# A nanobody against a helix and loop of a molybdopterin oxidoreductase subunit

The site on the 4Fe-4S cluster-binding subunit of molybdopterin oxidoreductase posed a problem of mixed chemistry. Hydrophobic side chains lay among charges of both signs and exposed backbone, so a binder covering them would also strip water from polar groups that needed partners.

Target sequence: MIKKLTCISCPIGCELTVYVEGDDIKVEGNRCPRGFEYAKNEVTNPQRMLTISVKVENGVMDLVSARTDRPIPKKMLEEAISYIKGLKVQAPIKRGDIIVKDLLNTGANLIATRTVLKK

Starting nanobody: QVQLQESGGGLVQPGGSLRLSCAASGSISDFQGVGWYRQAPGKQREQVATINLFGYTKYADSVKGRFTISRDNAKNTVYLQMNSLKPEDTAVYYCNARPLVVTRDGDESWGQGTQVTVSS

In silico complex, binder last:
């Protein structure tokens, strides 16, 4: 398998080519050891930030924008989205409020990125 | 809050095995996550193993390959199979359940704990 990535471990943004055969991982294009570790982690256990809207009850708006405060496993994104879409939270919501602590045991919190006042 | 009751602790020799059980008074499928934590004397409580609503598991590095968490939703029970036990695994083990909405630490449910002692 060959996968092309842009490294986000430093400001340079090296373009990486990752070769995977079974358990063997080879990386080309990295300028430092962090590029190698980034590529290895990206192909074995990729992580992503999640940004999503949460339903608000009794708010001046029906939704509040939210994000995770750290990346979560990519393999969990669909499940996390499904879980969050089933939530309703009570207004008021303040920017920075924890909507869900330790989302699905990932170690990440889902936090509001906007204030929604009560009706 | 759901009530959680741990069992299966005890005294075991190094290299031995134990299986901890955590019985819940309500449906564990109503929780976003359940798990096991432990606290040794003079130390902070640490996460041992968790399993979330979708079956994804997470283990502390110190127990990987030796401990296995599982859940039986029909029996409302969470299990921790502990193999190849070491003296450093000696601690009180606590069951934890996190509701679908958790905004602060007080929203979680904790069991009373079960003592595990690994000693010659």
């Amino acid at each position: 398998m060959i996968k092309k990535l842009t490294c986000i471990s430093c400001p340079i943004g090296c373009e990486l080519t990752v070769y995977v055969e079974g358990d063997d991982i080879k990386v080309e294009g990295n300028r430092c050891p962090r590029g190698f570790e980034y590529a290895k982690n990206e192909v074995t256990n990729p992580q992503r930030m999640l940004t999503i809207s949460v339903k608000v009850e009794n708010g001046v708006m029906d939704l509040v924008s939210a994000r995770t405060d750290r990346p979560i496993p990519k393999k969990m994104l669909e499940e996390a989205i499904s879980y969050i879409k089933g939530l309703k939270v009570q207004a008021p919501i303040k920017r920075g409020d924890i909507i869900v602590k330790d989302l699905l045991n990932t170690g990440a919190n889902l936090i509001a990125t906007r204030t929604v006042l009560k009706k | 809050q759901v009530q959680l009751q741990e069992s299966g602790g005890g005294l075991v020799q190094p290299g031995g095995s134990l299986r901890l059980s955590c019985a819940a008074s309500g449906s564990i499928s109503d929780f976003q996550g359940v798990g096991w934590y432990r606290q040794a004397p003079g130390k902070q409580r640490e996460q041992v193993a968790t399993i979330n609503l979708f079956g994804y598991t997470k283990y502390a590095d110190s127990v990987k390959g030796r401990f296995t968490i599982s859940r039986d939703n029909a029996k409302n029970t969470v299990y921790l199979q502990m193999n190849s036990l070491k003296p450093e695994d000696t601690a009180v083990y606590y069951c934890n359940a996190r509701p679908l909405v958790v905004t602060r630490d007080g929203d979680e449910s904790w069991g009373q704990g079960t003592q595990v002692t690994v000693s010659s």

All structures and binding outcomes here came from computation, not measurement. Residues are numbered sequentially along each chain, without an antibody numbering scheme.

At the start, the binder's CDR2 lay against the helix bearing target M76, E79 and Y83 and reached the loop around target L104 and N105. CDR1 and CDR3 also touched both helix and loop. Each trial put several mutations into the template, the best design so far.

## The helix and the neighbouring loop

Trial 1 combined Y56R, V101T and V102N. Binder Y56 had contacted target K75, M76 and E79, V101 had grazed target Y83, L87 and I99, and V102 had paired backbones with target K101. Introducing the mutations raised predicted binding, and this became the template.

R56 formed a salt bridge with target E79, despite the like charge of K75 nearby, and T101 settled against target L87 and V89. N102 paired backbones with target I99 and hydrogen-bonded to the K101 backbone. Together these probably outweighed a lost salt bridge between binder D105 and target K101.

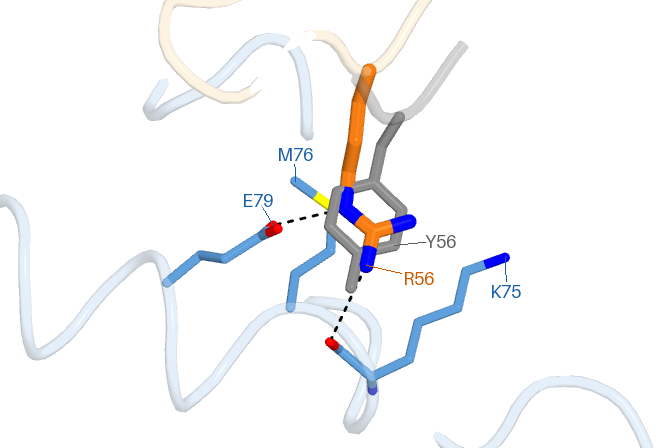
Y56R beside target K75, M76 and E79, with the old side chain gray, the new one orange and target residues blue. In every panel, a dashed line is a polar contact in that particular model; the description keeps to bonds found in a majority of the models.

Trial 2 made K58R and L100K. Binder K58 had hydrogen-bonded to the backbone of target N105, while L100 had rested on target Y83 and bonded to it through its own backbone. For predicted binding the pair was beneficial, and both were carried forward.

R58 kept the hydrogen bond and also lay against target N105, which gained a bond from binder T50. K100 reproduced the leucine's contacts, so a closer fit around target N105 seemed the likelier explanation.

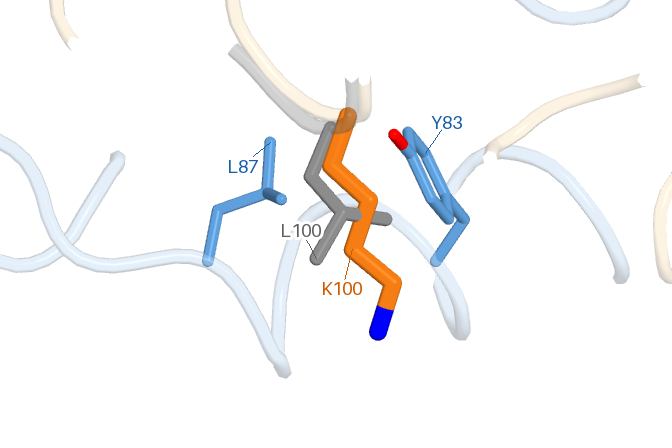
L100K beside target Y83 and L87.

Trial 3 tried I51N, at a residue that only brushed target N105, with R58Y, at the arginine bonded to that residue's backbone. Modelled binding afterwards was weaker, and the template stayed.

N51 remained peripheral, and Y58 touched target N105 without the hydrogen bond. Binder R56 also lost a bond to the target K75 backbone. A rigid ring at 58 apparently supplied surface but no well-placed donor.

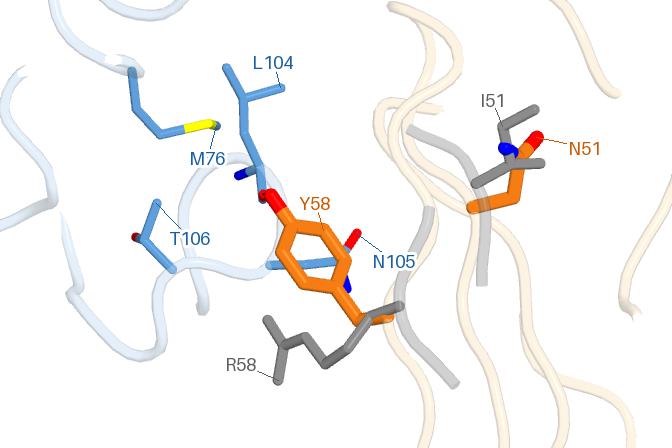
R58Y and I51N near target L104, N105 and T106.

Trial 4 brought together F54V, R58K and N102L. Binder F54 had covered target E79, Y83 and L104, R58 had held target N105, and N102 had bonded to the target backbone at I99 and K101. Owing to these mutations, the predicted complex weakened greatly, and they were dropped.

No reliable pose emerged, so contacts could not explain the loss. Lysine at 58 had been tolerated earlier, which cast more suspicion on losing the ring at 54 or the amide at 102.

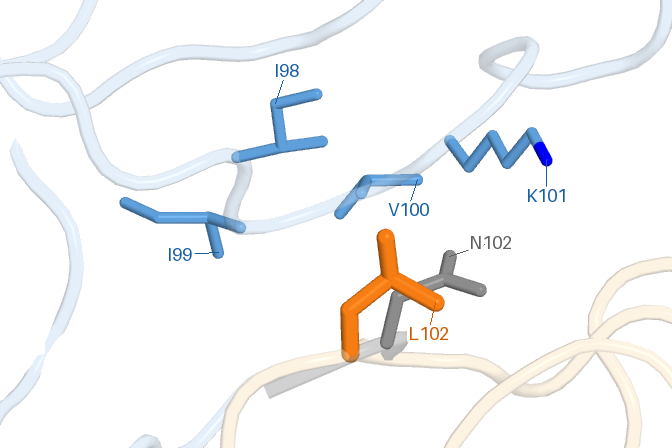
N102L with target I98, I99, V100 and K101.

Trial 5 paired F54Y with R56Y. Binder F54 had sat on target E79, Y83 and L104, and R56 had touched target M76 while pairing with E79. With both introduced, binding was expected to weaken, so the template stood.

Y54 bonded to the backbone of target E79 but left Y83, and Y56 merely leaned on target K75 and M76. The missing salt bridge was a plausible cost.

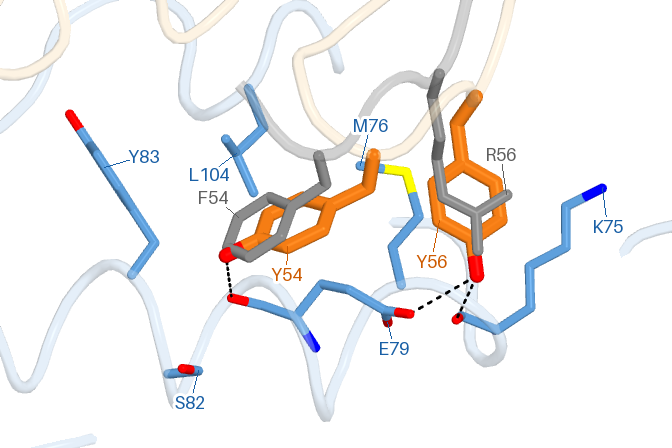
R56Y and F54Y among target K75, M76, E79, Y83 and L104.

## The loop's backbone and charges

Trial 6 made I51L, R56K and R98H. Binder I51 had grazed target N105, and R56 had paired with target E79. R98 had formed a salt bridge with target D102 and hydrogen bonds to N105 and the K101 and D102 backbone. Introducing the set lowered predicted binding sharply, and it was discarded.

The binder could not be placed with confidence. Histidine, short and mostly neutral, probably could not replace the arginine's network, though its effect was not isolated.

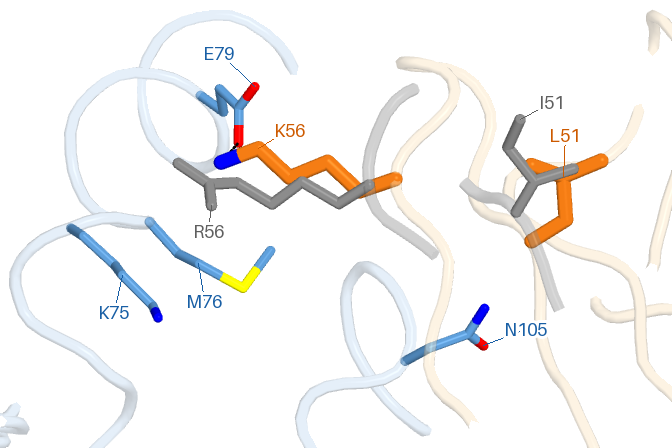
R56K and I51L with target K75, M76, E79 and N105.

Trial 7 combined Q32R, L53T and R98K. Binder Q32 had touched target Y83 and bonded to the K101 and L104 backbone, L53 had lain on target Y83 and L104, and R98 had gripped the loop around target D102. For computed binding this was very harmful, and none was kept.

Again the pose was too uncertain to read. Arginine may have crowded position 32, and lysine at 98 lacked the broad guanidinium group that can span neighbouring acceptors.

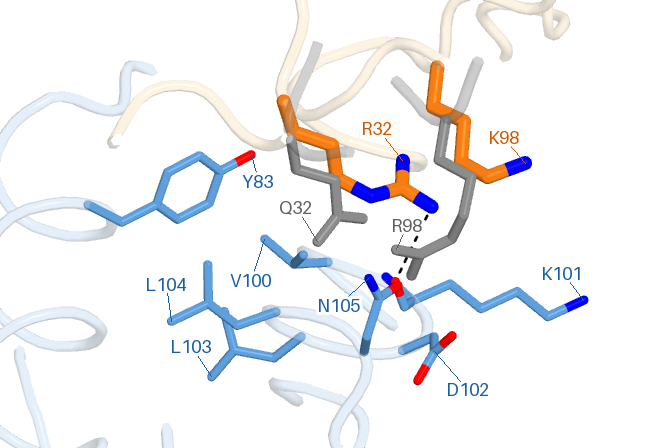
Q32R and R98K with target Y83 and the loop from V100 to N105.

## Around target L104 and V89

Trial 8 joined N52T to F54Y. Binder N52 had only skimmed target M76, L104 and N105 in the template, whereas F54 had covered target E79, Y83 and L104. Predicted binding afterwards was stronger, and this became the template.

T52 nestled against target L104 and N105, and Y54 kept the phenylalanine's partners. Binder L53 left target L104, but the R56 backbone bonded to target N105 and binder E108 paired with target K101. The compact, branched threonine probably fitted the loop better. The result also pointed to R56Y as the likelier liability in trial 5.

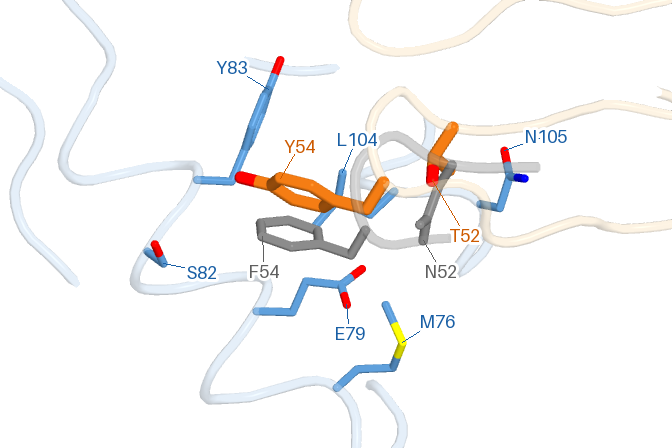
F54Y and N52T beside target E79, Y83, L104 and N105.

Trial 9 made G33A, T103D and E108D. Binder G33 had lacked a steady contact, T103 had brushed target V89, I98 and I99, and E108 had paired with target K101. Owing to these mutations, the modelled complex strengthened, and all entered the template.

D103 lay against target V89 and hydrogen-bonded to the Q90 backbone, plausibly securing this edge of CDR3. D108 kept the salt bridge, A33 just reached target N105, and the binder T50 backbone gained a bond to that same residue.

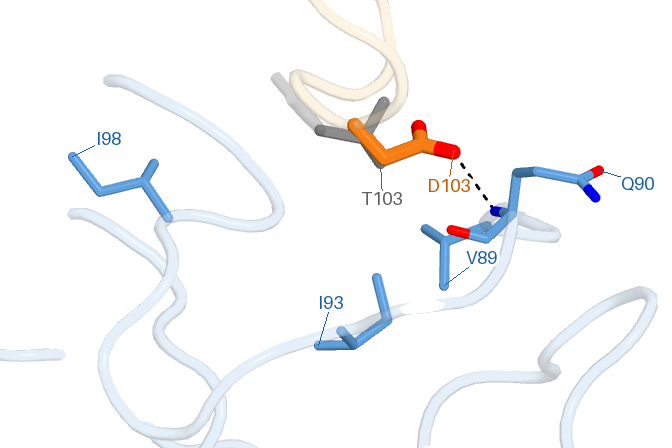
T103D beside target V89, Q90, I93 and I98.

## Target D102 and N105

Trial 10 tried I51Q, R58M and R104S. Binder I51 had grazed target N105, and R104 had no steady partner. R58 had held target N105 and by now also paired with D102. With these introduced, binding was expected to weaken greatly, and the template stayed.

Q51 and S104 added nothing, while M58 kept only surface contact with target N105. Hydrogen bonds from binder T50, R56 and N102 also disappeared. Methionine offered length without charge or donors, which probably loosened the surrounding network.

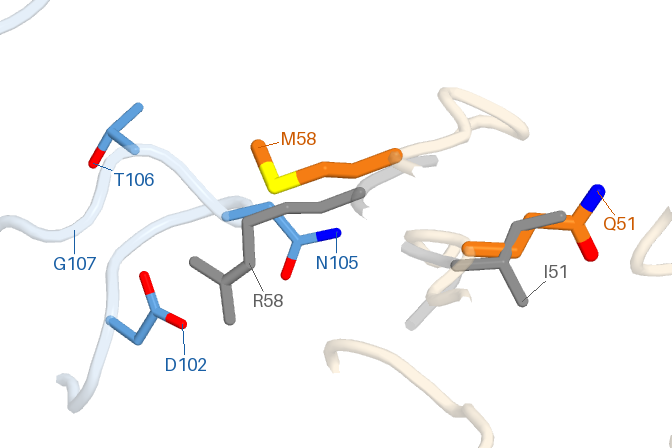
R58M and I51Q near target D102, N105, T106 and G107.

Trial 11 combined I51L, L53R and R58E. Binder I51 had been at the fringe of target N105, L53 had rested on target Y83, and R58 had linked target D102 and N105. Introducing them lowered predicted binding severely, and they were set aside.

There was no dependable pose to inspect. Repulsion between binder E58 and target D102 was a reasonable guess, though the new charge at 53 could have contributed.

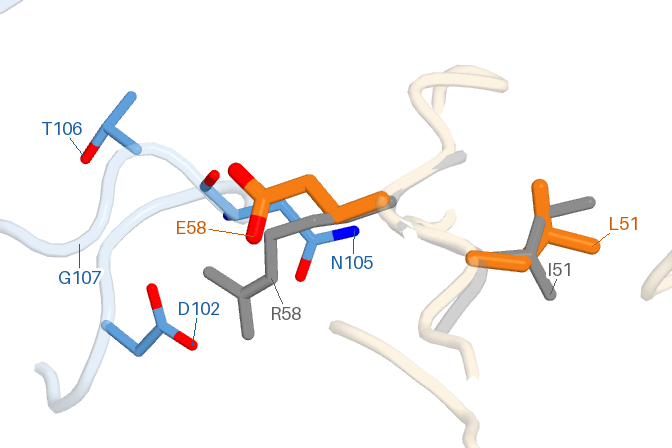
R58E and I51L laid onto the template's pose, near target D102 and N105.

## The backbone edge at target I99

Trial 12 made T52S, N102Y and D103A. Binder T52 had lain against target L104 and N105, N102 had bonded to target I99 and K101, and D103 had engaged target V89 and Q90. For predicted binding the combination was very harmful, and it was dropped.

S52 kept its neighbours, but A103 had no steady contact. Y102 retained backbone pairing with target I99 while losing the bond to K101. The salt bridges of binder R56 and D108 also went, suggesting a disturbance across the interface.

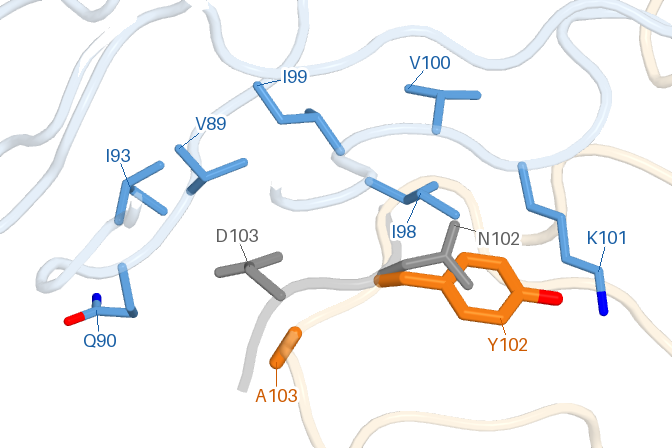
N102Y and D103A with target V89, Q90, I99 and K101.

Trial 13 paired T52N, at the threonine against target L104 and N105, with N102I, at the asparagine along target I99 and K101. Computed binding afterwards was much weaker, and neither was kept.

N52 traded its packing for a bond to the target L104 backbone. I102 touched target I98 and still paired with I99, but lost the K101 hydrogen bond. A new salt bridge from binder R104 to target E57 apparently could not make up for those losses.

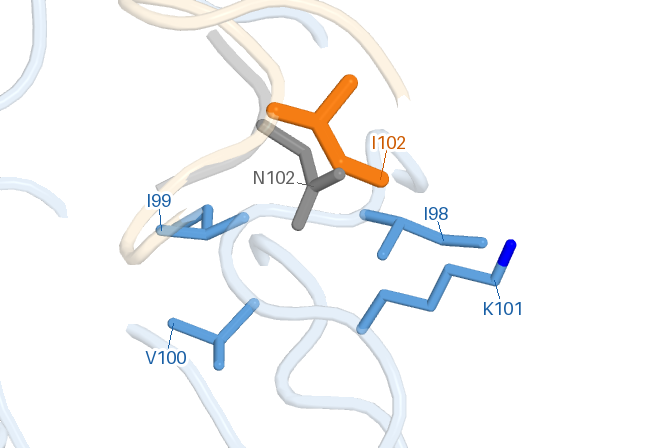
N102I beside target I98, I99, V100 and K101.

## Target Y83 and its surroundings

Trial 14 made R56Y and K100R. Binder R56 had touched target M76 and N105 and paired with E79, while K100 had lain on target Y83. Owing to these mutations, the predicted complex weakened, and the template stood.

R100 matched the lysine's contacts, whereas Y56 replaced the salt bridge to target E79 with a hydrogen bond. As in trial 5, that carboxylate seemed better served by arginine.

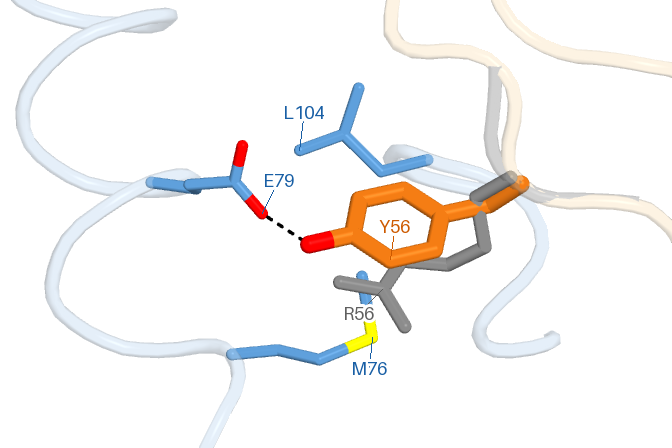
Y56 replacing R56 beside target M76, E79 and L104.

Trial 15 combined R98K and K100L. Binder R98 had engaged target K101, D102 and N105, and K100 had rested on target Y83. With both introduced, binding was expected to fall steeply, and they were discarded.

L100 preserved the contacts at its position. K98 kept the salt bridge to target D102 but lost the hydrogen bonds to the loop backbone and N105, suggesting that charge alone was insufficient.

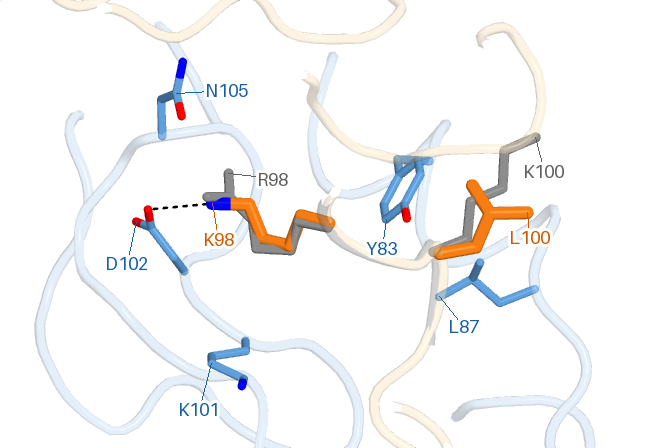
R98K and K100L with target Y83, K101, D102 and N105.

Trial 16 tried T52S and K100R. Binder T52 had fitted against target L104 and N105, and K100 against target Y83. Introducing the pair lowered predicted binding greatly, and the template stayed.

Both new residues kept their predecessors' partners, so local contacts did not explain the drop. Elsewhere, binder R56 gave up its salt bridge to target E79 and lay against N105, as in trial 12. Both trials included T52S, hinting that threonine's methyl group helped organize CDR2.

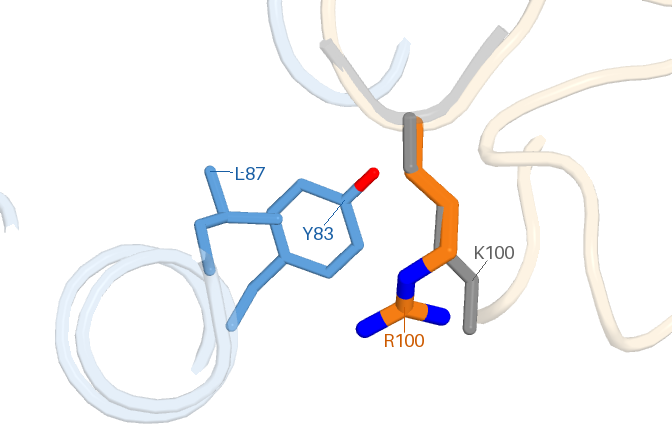
K100R beside target Y83 and L87.

Trial 17 made L53F and R98Q. Binder L53 had touched target Y83, and R98 had held target K101, D102 and N105. For modelled binding the pair was harmful, and it was dropped.

F53 stayed on target Y83, while Q98 retained only the bond to target N105. Losing the salt bridge and backbone bonds probably hurt, perhaps cushioned by new contacts from binder Q32 to target L103 and from binder Y54 to the target Y83 backbone.

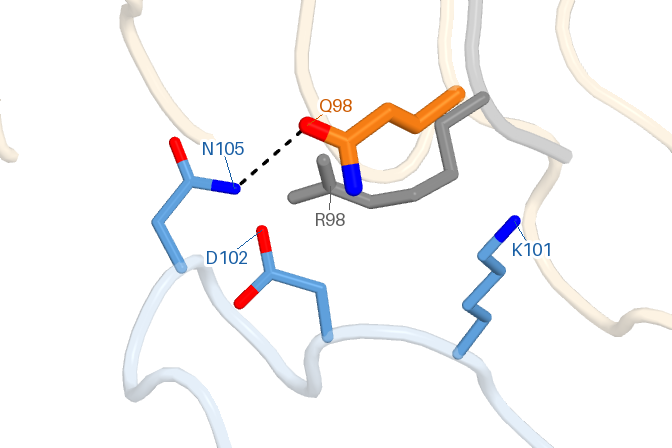
R98Q beside target K101, D102 and N105.

Trial 18 combined T52S and T101V. Binder T52 had lain on target L104 and N105, and T101 on target L87 and V89. Predicted binding afterwards was far weaker, and neither was retained.

Both replacements kept those partners, leaving the cause unclear. Binder T50 and R58 lost contacts with target N105, and N102 exchanged its bond to the target K101 backbone for one to I98. Small changes may thus have shifted the neighbouring residues.

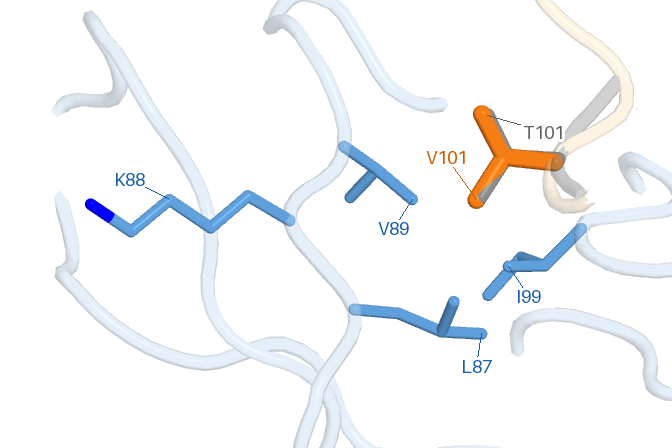
T101V among target L87, K88, V89 and I99.

## The interface as a whole

The best design was the template from trial 9, carrying G33A, N52T, F54Y, Y56R, K58R, L100K, V101T, V102N, T103D and E108D. Its interface was modelled with confidence, and its predicted binding was far better than at the start.

Final nanobody: QVQLQESGGGLVQPGGSLRLSCAASGSISDFQAVGWYRQAPGKQREQVATITLYGRTRYADSVKGRFTISRDNAKNTVYLQMNSLKPEDTAVYYCNARPKTNDRDGDDSWGQGTQVTVSS

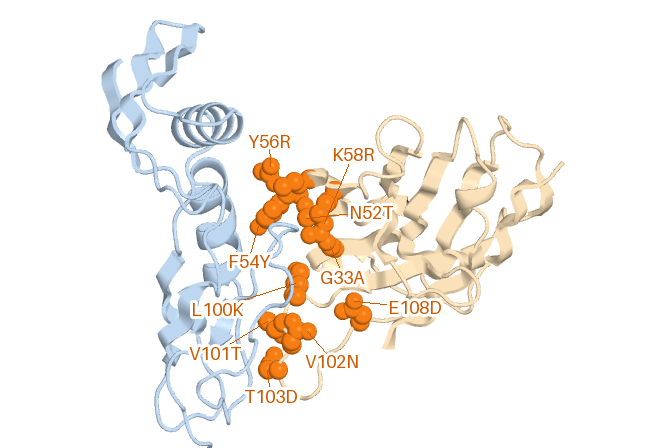
The final complex, with the target pale blue, the binder pale orange and side chains that differ from the start as orange spheres.

Because mutations always came in groups, preferences at single positions remained inferences. The predictions favored arginine at binder 56 for target E79, and at 58 and 98 for target D102, N105 and the loop backbone. Over target Y83 and L104 they favored an aromatic ring at binder 54, supported by Q32, L53, K100 and a branched threonine at 52. Along CDR3 they favored threonine at 101 against target L87 and V89, asparagine at 102 and aspartate at 103 for exposed target backbone, and acidic residues at 107 and 108 for target K101.

They disfavored replacing those arginines, even in combinations using lysine, as well as trimming binder 52 to serine or putting hydrophobic or aromatic side chains at 102. The binder they preferred covered this target's hydrophobic patches while giving the adjacent charges and backbone polar partners.